# Mutating an antibody Fv against the quinol monooxygenase YgiN

The target is the quinol monooxygenase YgiN from Paraburkholderia.

Target sequence: MKFTVLAAASFAAVALFSNAASAAQSETLAADPVYAVVHVDIEPPKVPDALPALRAFEAQAKQDPAVASIDILQQTGAENHFTLVEVLKSKAAYDAFVSRPYVRTLRETLQPILGGPFDERLHHVMP

Starting Fv, numbered sequentially along each chain: VH: QVQLQQPGAELVQPGTSVRLSCKASGYTFTSFHMHWVKQRPGQGLEWIGEIFAGNGNTNYNEKFKTKATLTVDKSSSTAYMQLSSLTSEDSAVYYCTRLDLPTQVFAYWGQGTLVTVSA VL: DIQMTQSPASLSASVGETVTITCRASGNIFPFLAWYQQKQGKSPQLLVYNAKNLADGVPSRFSGSESGTQYSLKINSLQPEDFGSYYCQHHDEVPFTFGSGTKLELK

The two are predicted to dock like this:
């Protein structure tokens, strides 16, 4: 703890030399994506009410730079069950994504018509 | 169609409180946030805060955290904002507004309530 | 909190001119920026969302653009109905903040 200032100064010197390299490195750095797999169980008679909210969410997510891809899947044979496959570019991107007003809007709009709680499970790509 | 109805004006005395109303119709009130925006002449628009009508959860702009209190009455589909300890700085038009699902920005606005804090 | 610095505060122009209004965000909000028009005595009306998407019914002479943290609203060939006040607003996260506004007046 006593020599934090010296470490900061040394870091600043390395940062100056790596600013150009960091810009090039940030373009080539491998993302550490987060896969959020969300199961959404809608009360069966309420499925038509859920569709506008799911479509609005998908449209916004496709424009969100934190989101690498999104698929909203409706289960064959159980059409009140949806799976959201959300790929976020990094953990920081995931943290930004979950704070988006449009993401909150989906969860709150669907809450009164859920047949069971949201089931979100986070994944990383297997090393 | 979505409509947000506000009274046109309120004349109030300094040091008192006022409760502004916003009657919503044309949508499921409990599925959306209601937002409130202040506009003083020549000073633009300031976001005050929001309330989720389904559960009463609020978020406030820190500037307004001690000035404004947001509530809802689900049975009448009405949102309220109480402004406390009124001063001349509180004289403004106050809008209620709701996000549009496709755009996720303020597409539906009340007509605004002009609050005048007189000496 | 994200601050929106809008310029100019006022702008005089003639019908048929092209004008540009800018907002700078104090942090990364891309693409979550909206533009509103407000005519005297009326509520704000949405023009642009997500930086570049025109709201329904908005004429194509309006366009939004972005570069880094700077966002612009361009109005090609001004019409008489375009005079009024314009505000940017980020919609990235709460609290939402607005630019200070630009009053566009007939020269």
């Amino acid at each position: 703890m006593k020599f934090t200032v010296l470490a900061a100064a040394s870091f600043a010197a390395v940062a100056l030399f790596s600013n150009a390299a960091s810009a090039a490195q940030s373009e080539t750095l491998a993302a550490d994506p987060v896969y959020a797999v969300v199961h959404v169980d809608i009360e069966p008679p309420k499925v038509p009410d859920a569709l506008p909210a799911l479509r609005a969410f998908e449209a916004q997510a496709k424009q969100d730079p934190a989101v690498a891809s999104i698929d909203i899947l409706q289960q064959t044979g159980a059409e009140n069950h949806f799976t959201l496959v959300e790929v976020l570019k990094s953990k920081a991107a995931y943290d930004a994504f979950v704070s988006r007003p449009y993401v909150r809007t989906l969860r709150e709009t669907l809450q009164p018509i859920l047949g069971g709680p949201f089931d979100e499970r986070l994944h990383h790509v297997m090393p | 169609q979505v409509q947000l109805q506000q009274p046109g004006a309120e004349l109030v005395q300094p040091g008192t409180s006022v409760r502004l109303s916003c009657k919503a119709s044309g949508y499921t009130f409990t599925s959306f946030h209601m937002h409130w925006v202040k506009q003083r002449p020549g000073q633009g628009l300031e976001w005050i805060g929001e309330i989720f009508a389904g559960n009463g959860n609020t978020n406030y702009n820190e500037k307004f955290k001690t000035k404004a209190t947001l509530t809802v009455d689900k049975s009448s589909s009405t949102a309220y904002m109480q402004l406390s300890s009124l001063t001349s700085e509180d004289s403004a038009v106050y809008y209620c507004t709701r996000l549009d699902l496709p755009t996720q920005v303020f597409a539906y606005w009340g007509q605004g309530t002009l609050v005048t804090v007189s000496a | 909190d994200i601050q929106m610095t809008q310029s100019p505060a006022s702008l005089s122009a003639s019908v048929g001119e092209t004008v540009t209004i800018t907002c700078r965000a104090s942090g990364n909000i891309f693409p979550f920026l909206a533009w509103y028009q407000q005519k005297q005595g009326k509520s704000p009306q949405l023009l642009v969302y997500n930086a570049k998407n025109l709201a329904d019914g908005v004429p194509s002479r309006f366009s939004g653009s972005e570069s880094g943290t700077q966002y612009s609203l361009k109005i090609n060939s001004l019409q008489p109905e375009d005079f009024g006040s314009y505000y940017c607003q980020h919609h990235d996260e709460v609290p939402f903040t607005f630019g200070s506004g630009t009053k566009l007046e007939l020269k």

All structures and effects on binding described here are a model's predictions, plausible but unmeasured.

## 1. Heavy-chain H33Y

Heavy-chain H33, in CDR-H1, packs against R104 and hydrogen-bonds to E108, both on a target helix. The model suggests that H33Y leaves affinity far lower than before. The variant has no reliable placement on the target. Tyrosine is longer than histidine and probably cannot make the same bond in the space available.

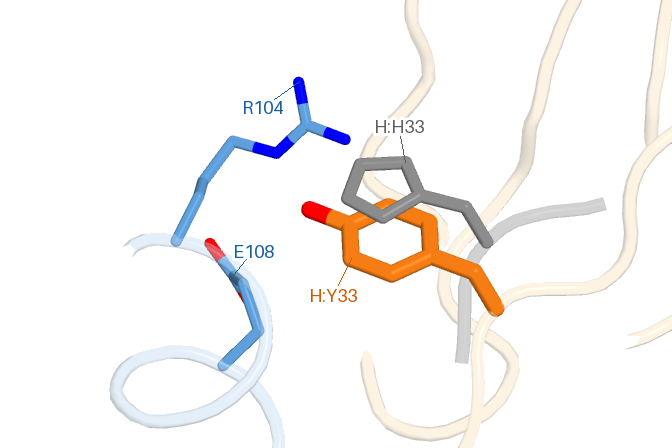
Heavy-chain H33Y beside target R104 and E108, with the old side chain gray, the new one orange and target residues blue. These views use one predicted model apiece and draw its polar contacts as dashes; a bond that most other predictions lack is treated as absent in the text.

## 2. Light-chain N50K

Light-chain N50, in CDR-L2, hydrogen-bonds to the target's helical Q60 and Q63 and also rests against Q63. With N50K, predicted binding weakens sharply, and no convincing complex forms. Asparagine's short, neutral amide can both donate and accept hydrogen bonds, so a long, charged lysine is probably a poor substitute beside these glutamines.

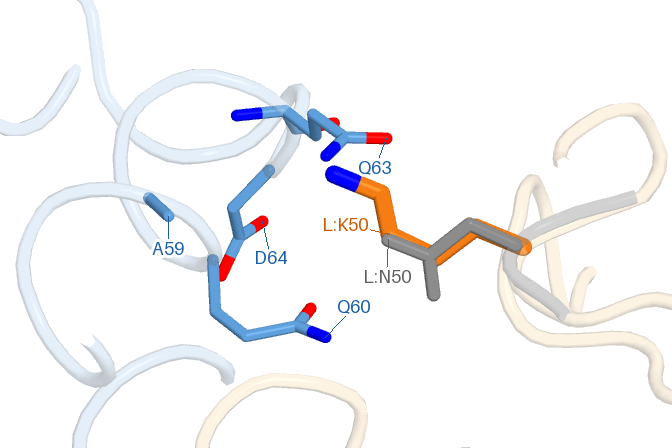
Light-chain N50K, laid onto the parent's pose, with target A59, Q60, Q63 and D64.

## 3. Light-chain F30D

Light-chain F30, in CDR-L1, lies against P65 in a target loop. By the model's reckoning, the F30D variant binds about as well as the parent sequence, which is retained. Aspartate only grazes P65, suggesting that the ring's packing contributes little.

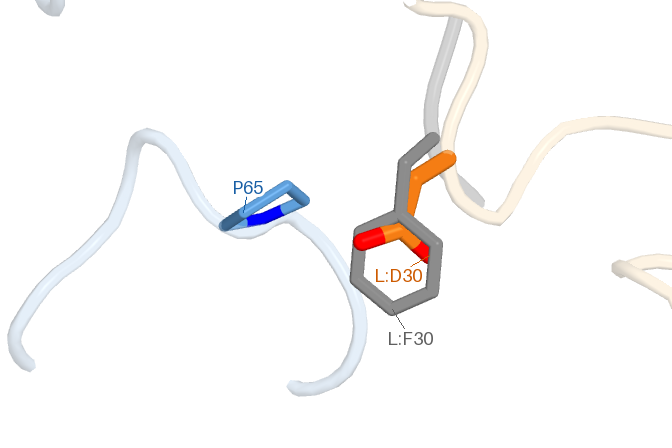
Light-chain F30D with target P65.

## 4. Heavy-chain S31L

Heavy-chain S31, in CDR-H1, touches the target's helical T109 and hydrogen-bonds to it through the backbone. The model suggests that S31L leaves affinity roughly where it was, so serine stays. Leucine keeps these interactions and reaches target D49. Heavy-chain F52 gains packing on target T109 and P112, while heavy-chain Q104 loses its hydrogen bond to target T105. The gains and loss may cancel.

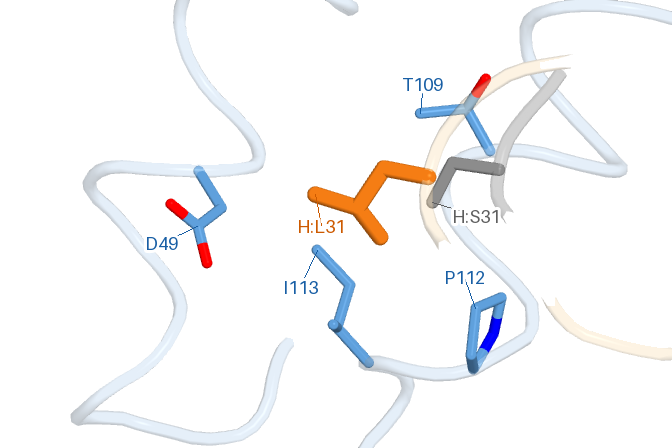
Heavy-chain S31L with target D49, T109, P112 and I113.

## 5. Light-chain N50T

This mutation puts threonine in place of the light-chain amide that bonds to target Q60 and Q63. With N50T, computed binding falls steeply, and the model cannot place the antibody with confidence. Threonine is polar but shorter and branched near the backbone, so it probably cannot reproduce asparagine's bonding geometry.

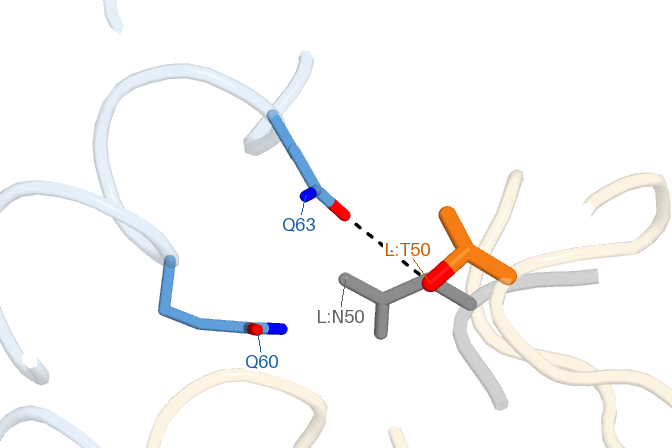
Light-chain N50T with target Q60 and Q63.

## 6. Light-chain N50H

Here histidine replaces light-chain N50, the partner of target Q60 and Q63. By the model's reckoning, the N50H variant is a much weaker binder than the parent sequence. No dependable pose emerges. Histidine can donate and accept hydrogen bonds, but its ring may be too bulky here.

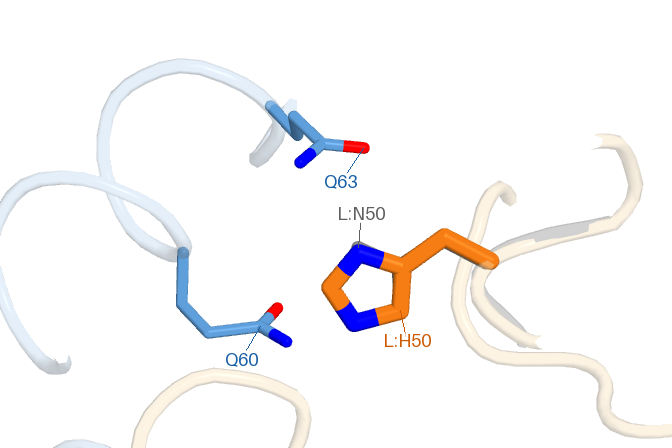
Light-chain N50H, laid onto the parent's pose, with target Q60 and Q63.

## 7. Light-chain F96N

Light-chain F96, in CDR-L3, packs against the target's helical P101. The model suggests that F96N leaves affinity far below the parent's, with the binding mode uncertain. Aromatic faces pair well with proline rings, and a small polar amide likely gives up that nonpolar contact.

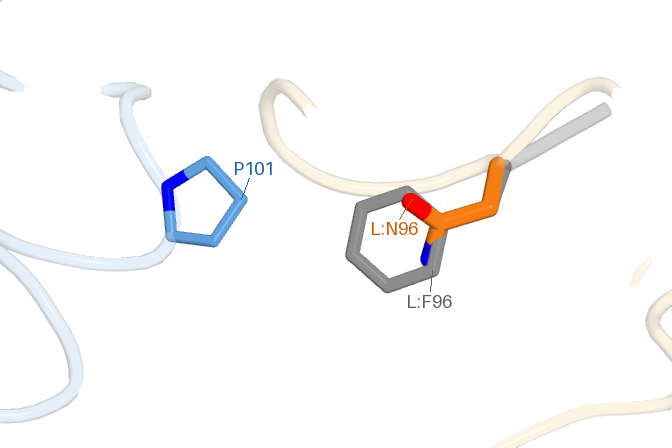
Light-chain F96N, laid onto the parent's pose, with target P101.

## 8. Light-chain D92S

Light-chain D92, in CDR-L3, forms a salt bridge with R100 in a target loop. With D92S, predicted binding improves, and this variant becomes the parent sequence.

Serine only brushes target R100 and P101. Light-chain P31 gains packing on target Q63, and heavy-chain Q104 loses its bond to target T105. A salt bridge must repay the cost of stripping water from its charges, and this one may not. A small neutral residue may also let the light chain settle more comfortably.

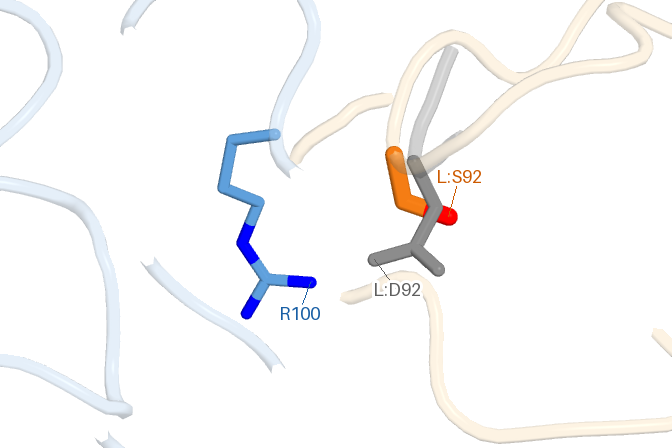
Light-chain D92S with target R100.

## 9. Light-chain H91Y

Light-chain H91, also in CDR-L3, makes only glancing contact with target P101. By the model's reckoning, the H91Y variant is a stronger binder than the parent sequence, so Y91 is carried forward with S92.

Tyrosine just reaches target Q60 and P101. Heavy-chain L101 stops packing on target A53, and light-chain N50 stops packing on Q63. These contacts do not explain the gain, though the larger ring might support the neighboring antibody loops.

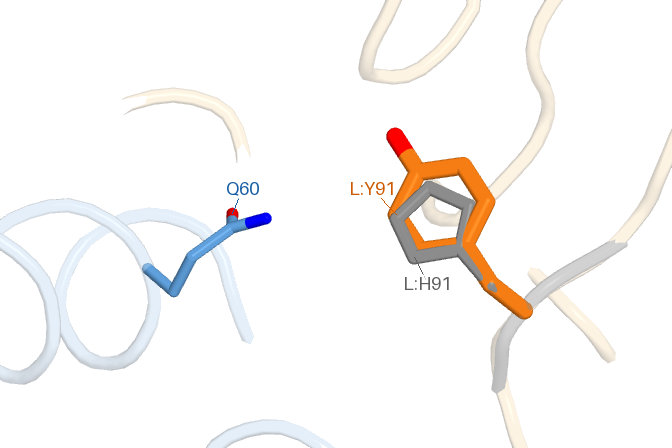
Light-chain H91Y with target Q60.

## 10. Light-chain N50H with Y91 and S92

In the current parent sequence, light-chain N50 hydrogen-bonds to target Q60. With N50H in this background, modelled binding again weakens greatly.

Histidine keeps the bond to Q60, but its surroundings shift. Heavy-chain L101 moves from target P52 to A53, the backbone bond to Q60 passes from heavy-chain T103 to P102, and light-chain P31 loses its packing on Q63. The ring seems to preserve the local bond at the expense of the wider fit.

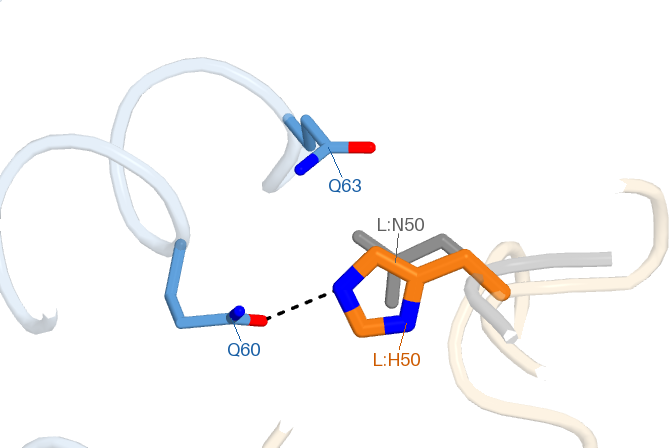
Light-chain N50H with target Q60 and Q63.

## 11. Light-chain P31K

Light-chain P31, in CDR-L1, sits against target Q63 and P65. The model suggests that P31K leaves affinity much lower than before, and it finds no trustworthy pose. Proline offers a compact surface and restrains the backbone, and a flexible lysine probably does neither.

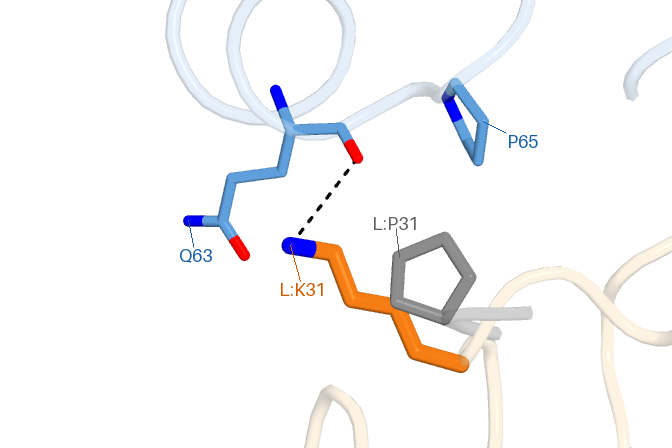
Light-chain P31K with target Q63 and P65.

## 12. Light-chain P31Q

Glutamine now replaces the light-chain proline that contacts target Q63 and P65. With P31Q, predicted binding drops heavily, and the antibody's placement is unresolved. Since glutamine is neutral, charge alone is unlikely to explain the lysine result. Losing proline's shape and rigidity would account for both.

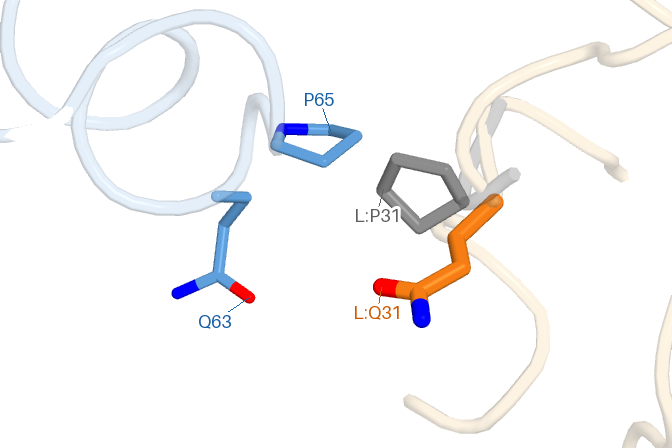
Light-chain P31Q, laid onto the parent's pose, with target Q63 and P65.

## 13. Light-chain S92A

Light-chain S92 lightly touches target R100 and P101. By the model's reckoning, the S92A variant is about as good a binder as the parent sequence, which keeps its serine. Alanine makes a backbone hydrogen bond to R100, and light-chain F30 regains packing on target P65. The serine hydroxyl appears dispensable.

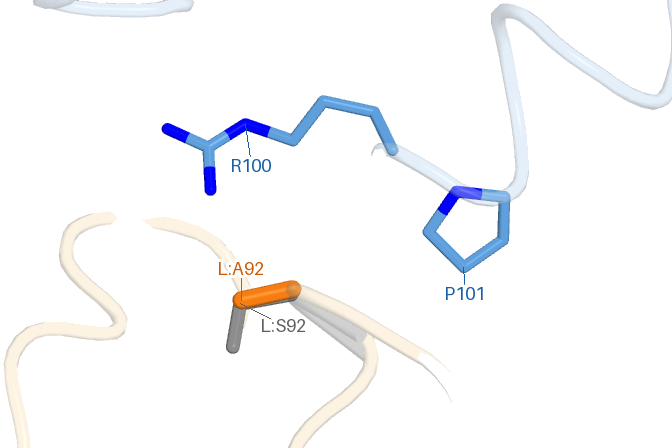
Light-chain S92A with target R100 and P101.

## 14. Light-chain S92G

This mutation removes the light-chain side chain that skims target R100 and P101. The model suggests that S92G leaves affinity essentially unchanged, and the parent sequence stands. The backbone bond to R100 and the light-chain F30 contact with P65 appear as they do with alanine. The benefit of D92S therefore probably comes from removing aspartate.

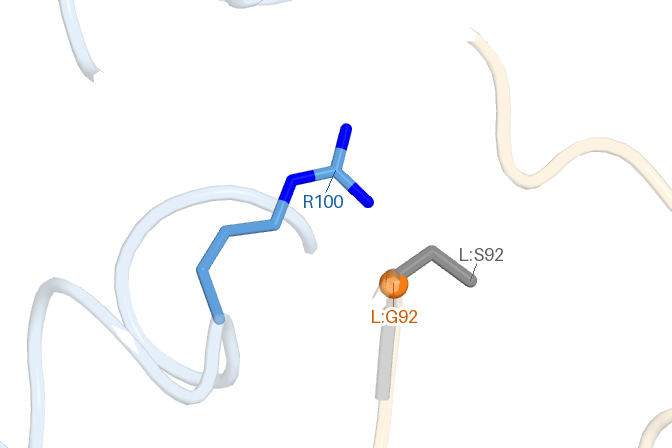
Light-chain S92G with target R100.

## 15. Light-chain N50D

Aspartate replaces light-chain N50, which bonds to target Q60, with a charged group of nearly the same shape. With N50D, computed binding weakens severely. Aspartate makes only faint contact with Q60 and Q63. Its carboxylate cannot donate a hydrogen bond and is costly to bury, so matching asparagine's size is apparently not enough.

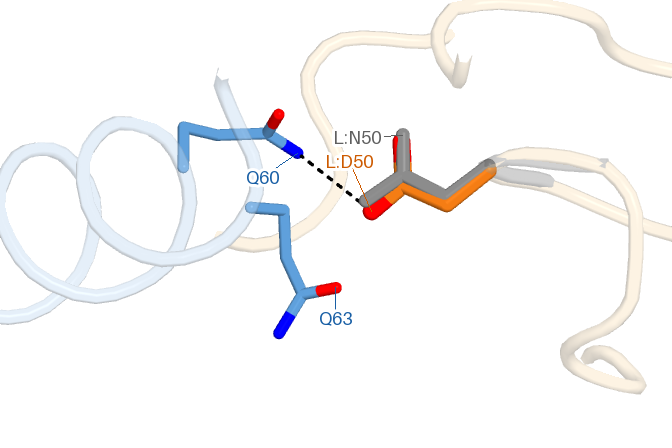
Light-chain N50D, with the parent laid onto the new pose, beside target Q60 and Q63.

## What this target wants from a binder

The best design carries light-chain H91Y+D92S. It is predicted to bind far better than the starting Fv, with moderate confidence in the modelled interface.

Final sequence: VH: QVQLQQPGAELVQPGTSVRLSCKASGYTFTSFHMHWVKQRPGQGLEWIGEIFAGNGNTNYNEKFKTKATLTVDKSSSTAYMQLSSLTSEDSAVYYCTRLDLPTQVFAYWGQGTLVTVSA VL: DIQMTQSPASLSASVGETVTITCRASGNIFPFLAWYQQKQGKSPQLLVYNAKNLADGVPSRFSGSESGTQYSLKINSLQPEDFGSYYCQHYSEVPFTFGSGTKLELK

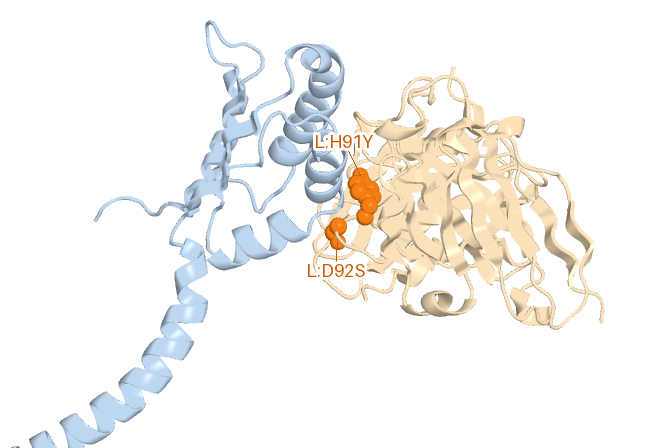
The whole final complex, with the target pale blue, the binder pale orange and side chains that differ from the start as orange spheres.

On the light chain, the predictions favor a small neutral amide at N50 for target Q60, proline at 31 against Q63 and P65, and an aromatic F96 on P101. They prefer tyrosine to histidine at 91 and a small uncharged residue at 92, where serine, alanine and glycine perform alike. Light-chain F32 packs on target D64, R100 and Y102, but is not tested by mutation.

On the heavy chain, they favor keeping H33 as the hydrogen-bonding partner of target E108. Other contacts there are modelled but untested: E50 forms a salt bridge with R104, and F52 covers E108 and T109. In CDR-H3, L101 packs on P52 and A56, the T103 backbone bonds to Q60, and Q104 lies against Q60 and Y102.

The predictions argue against lysine, threonine, histidine or aspartate at light-chain 50, long polar residues at light-chain 31, asparagine at light-chain 96 and tyrosine at heavy-chain 33. Light-chain 30 and heavy-chain 31 tolerate the mutations tried. Aspartate at light-chain 92 is disfavored despite its salt bridge, so an attractive contact is not by itself a reason to keep a residue.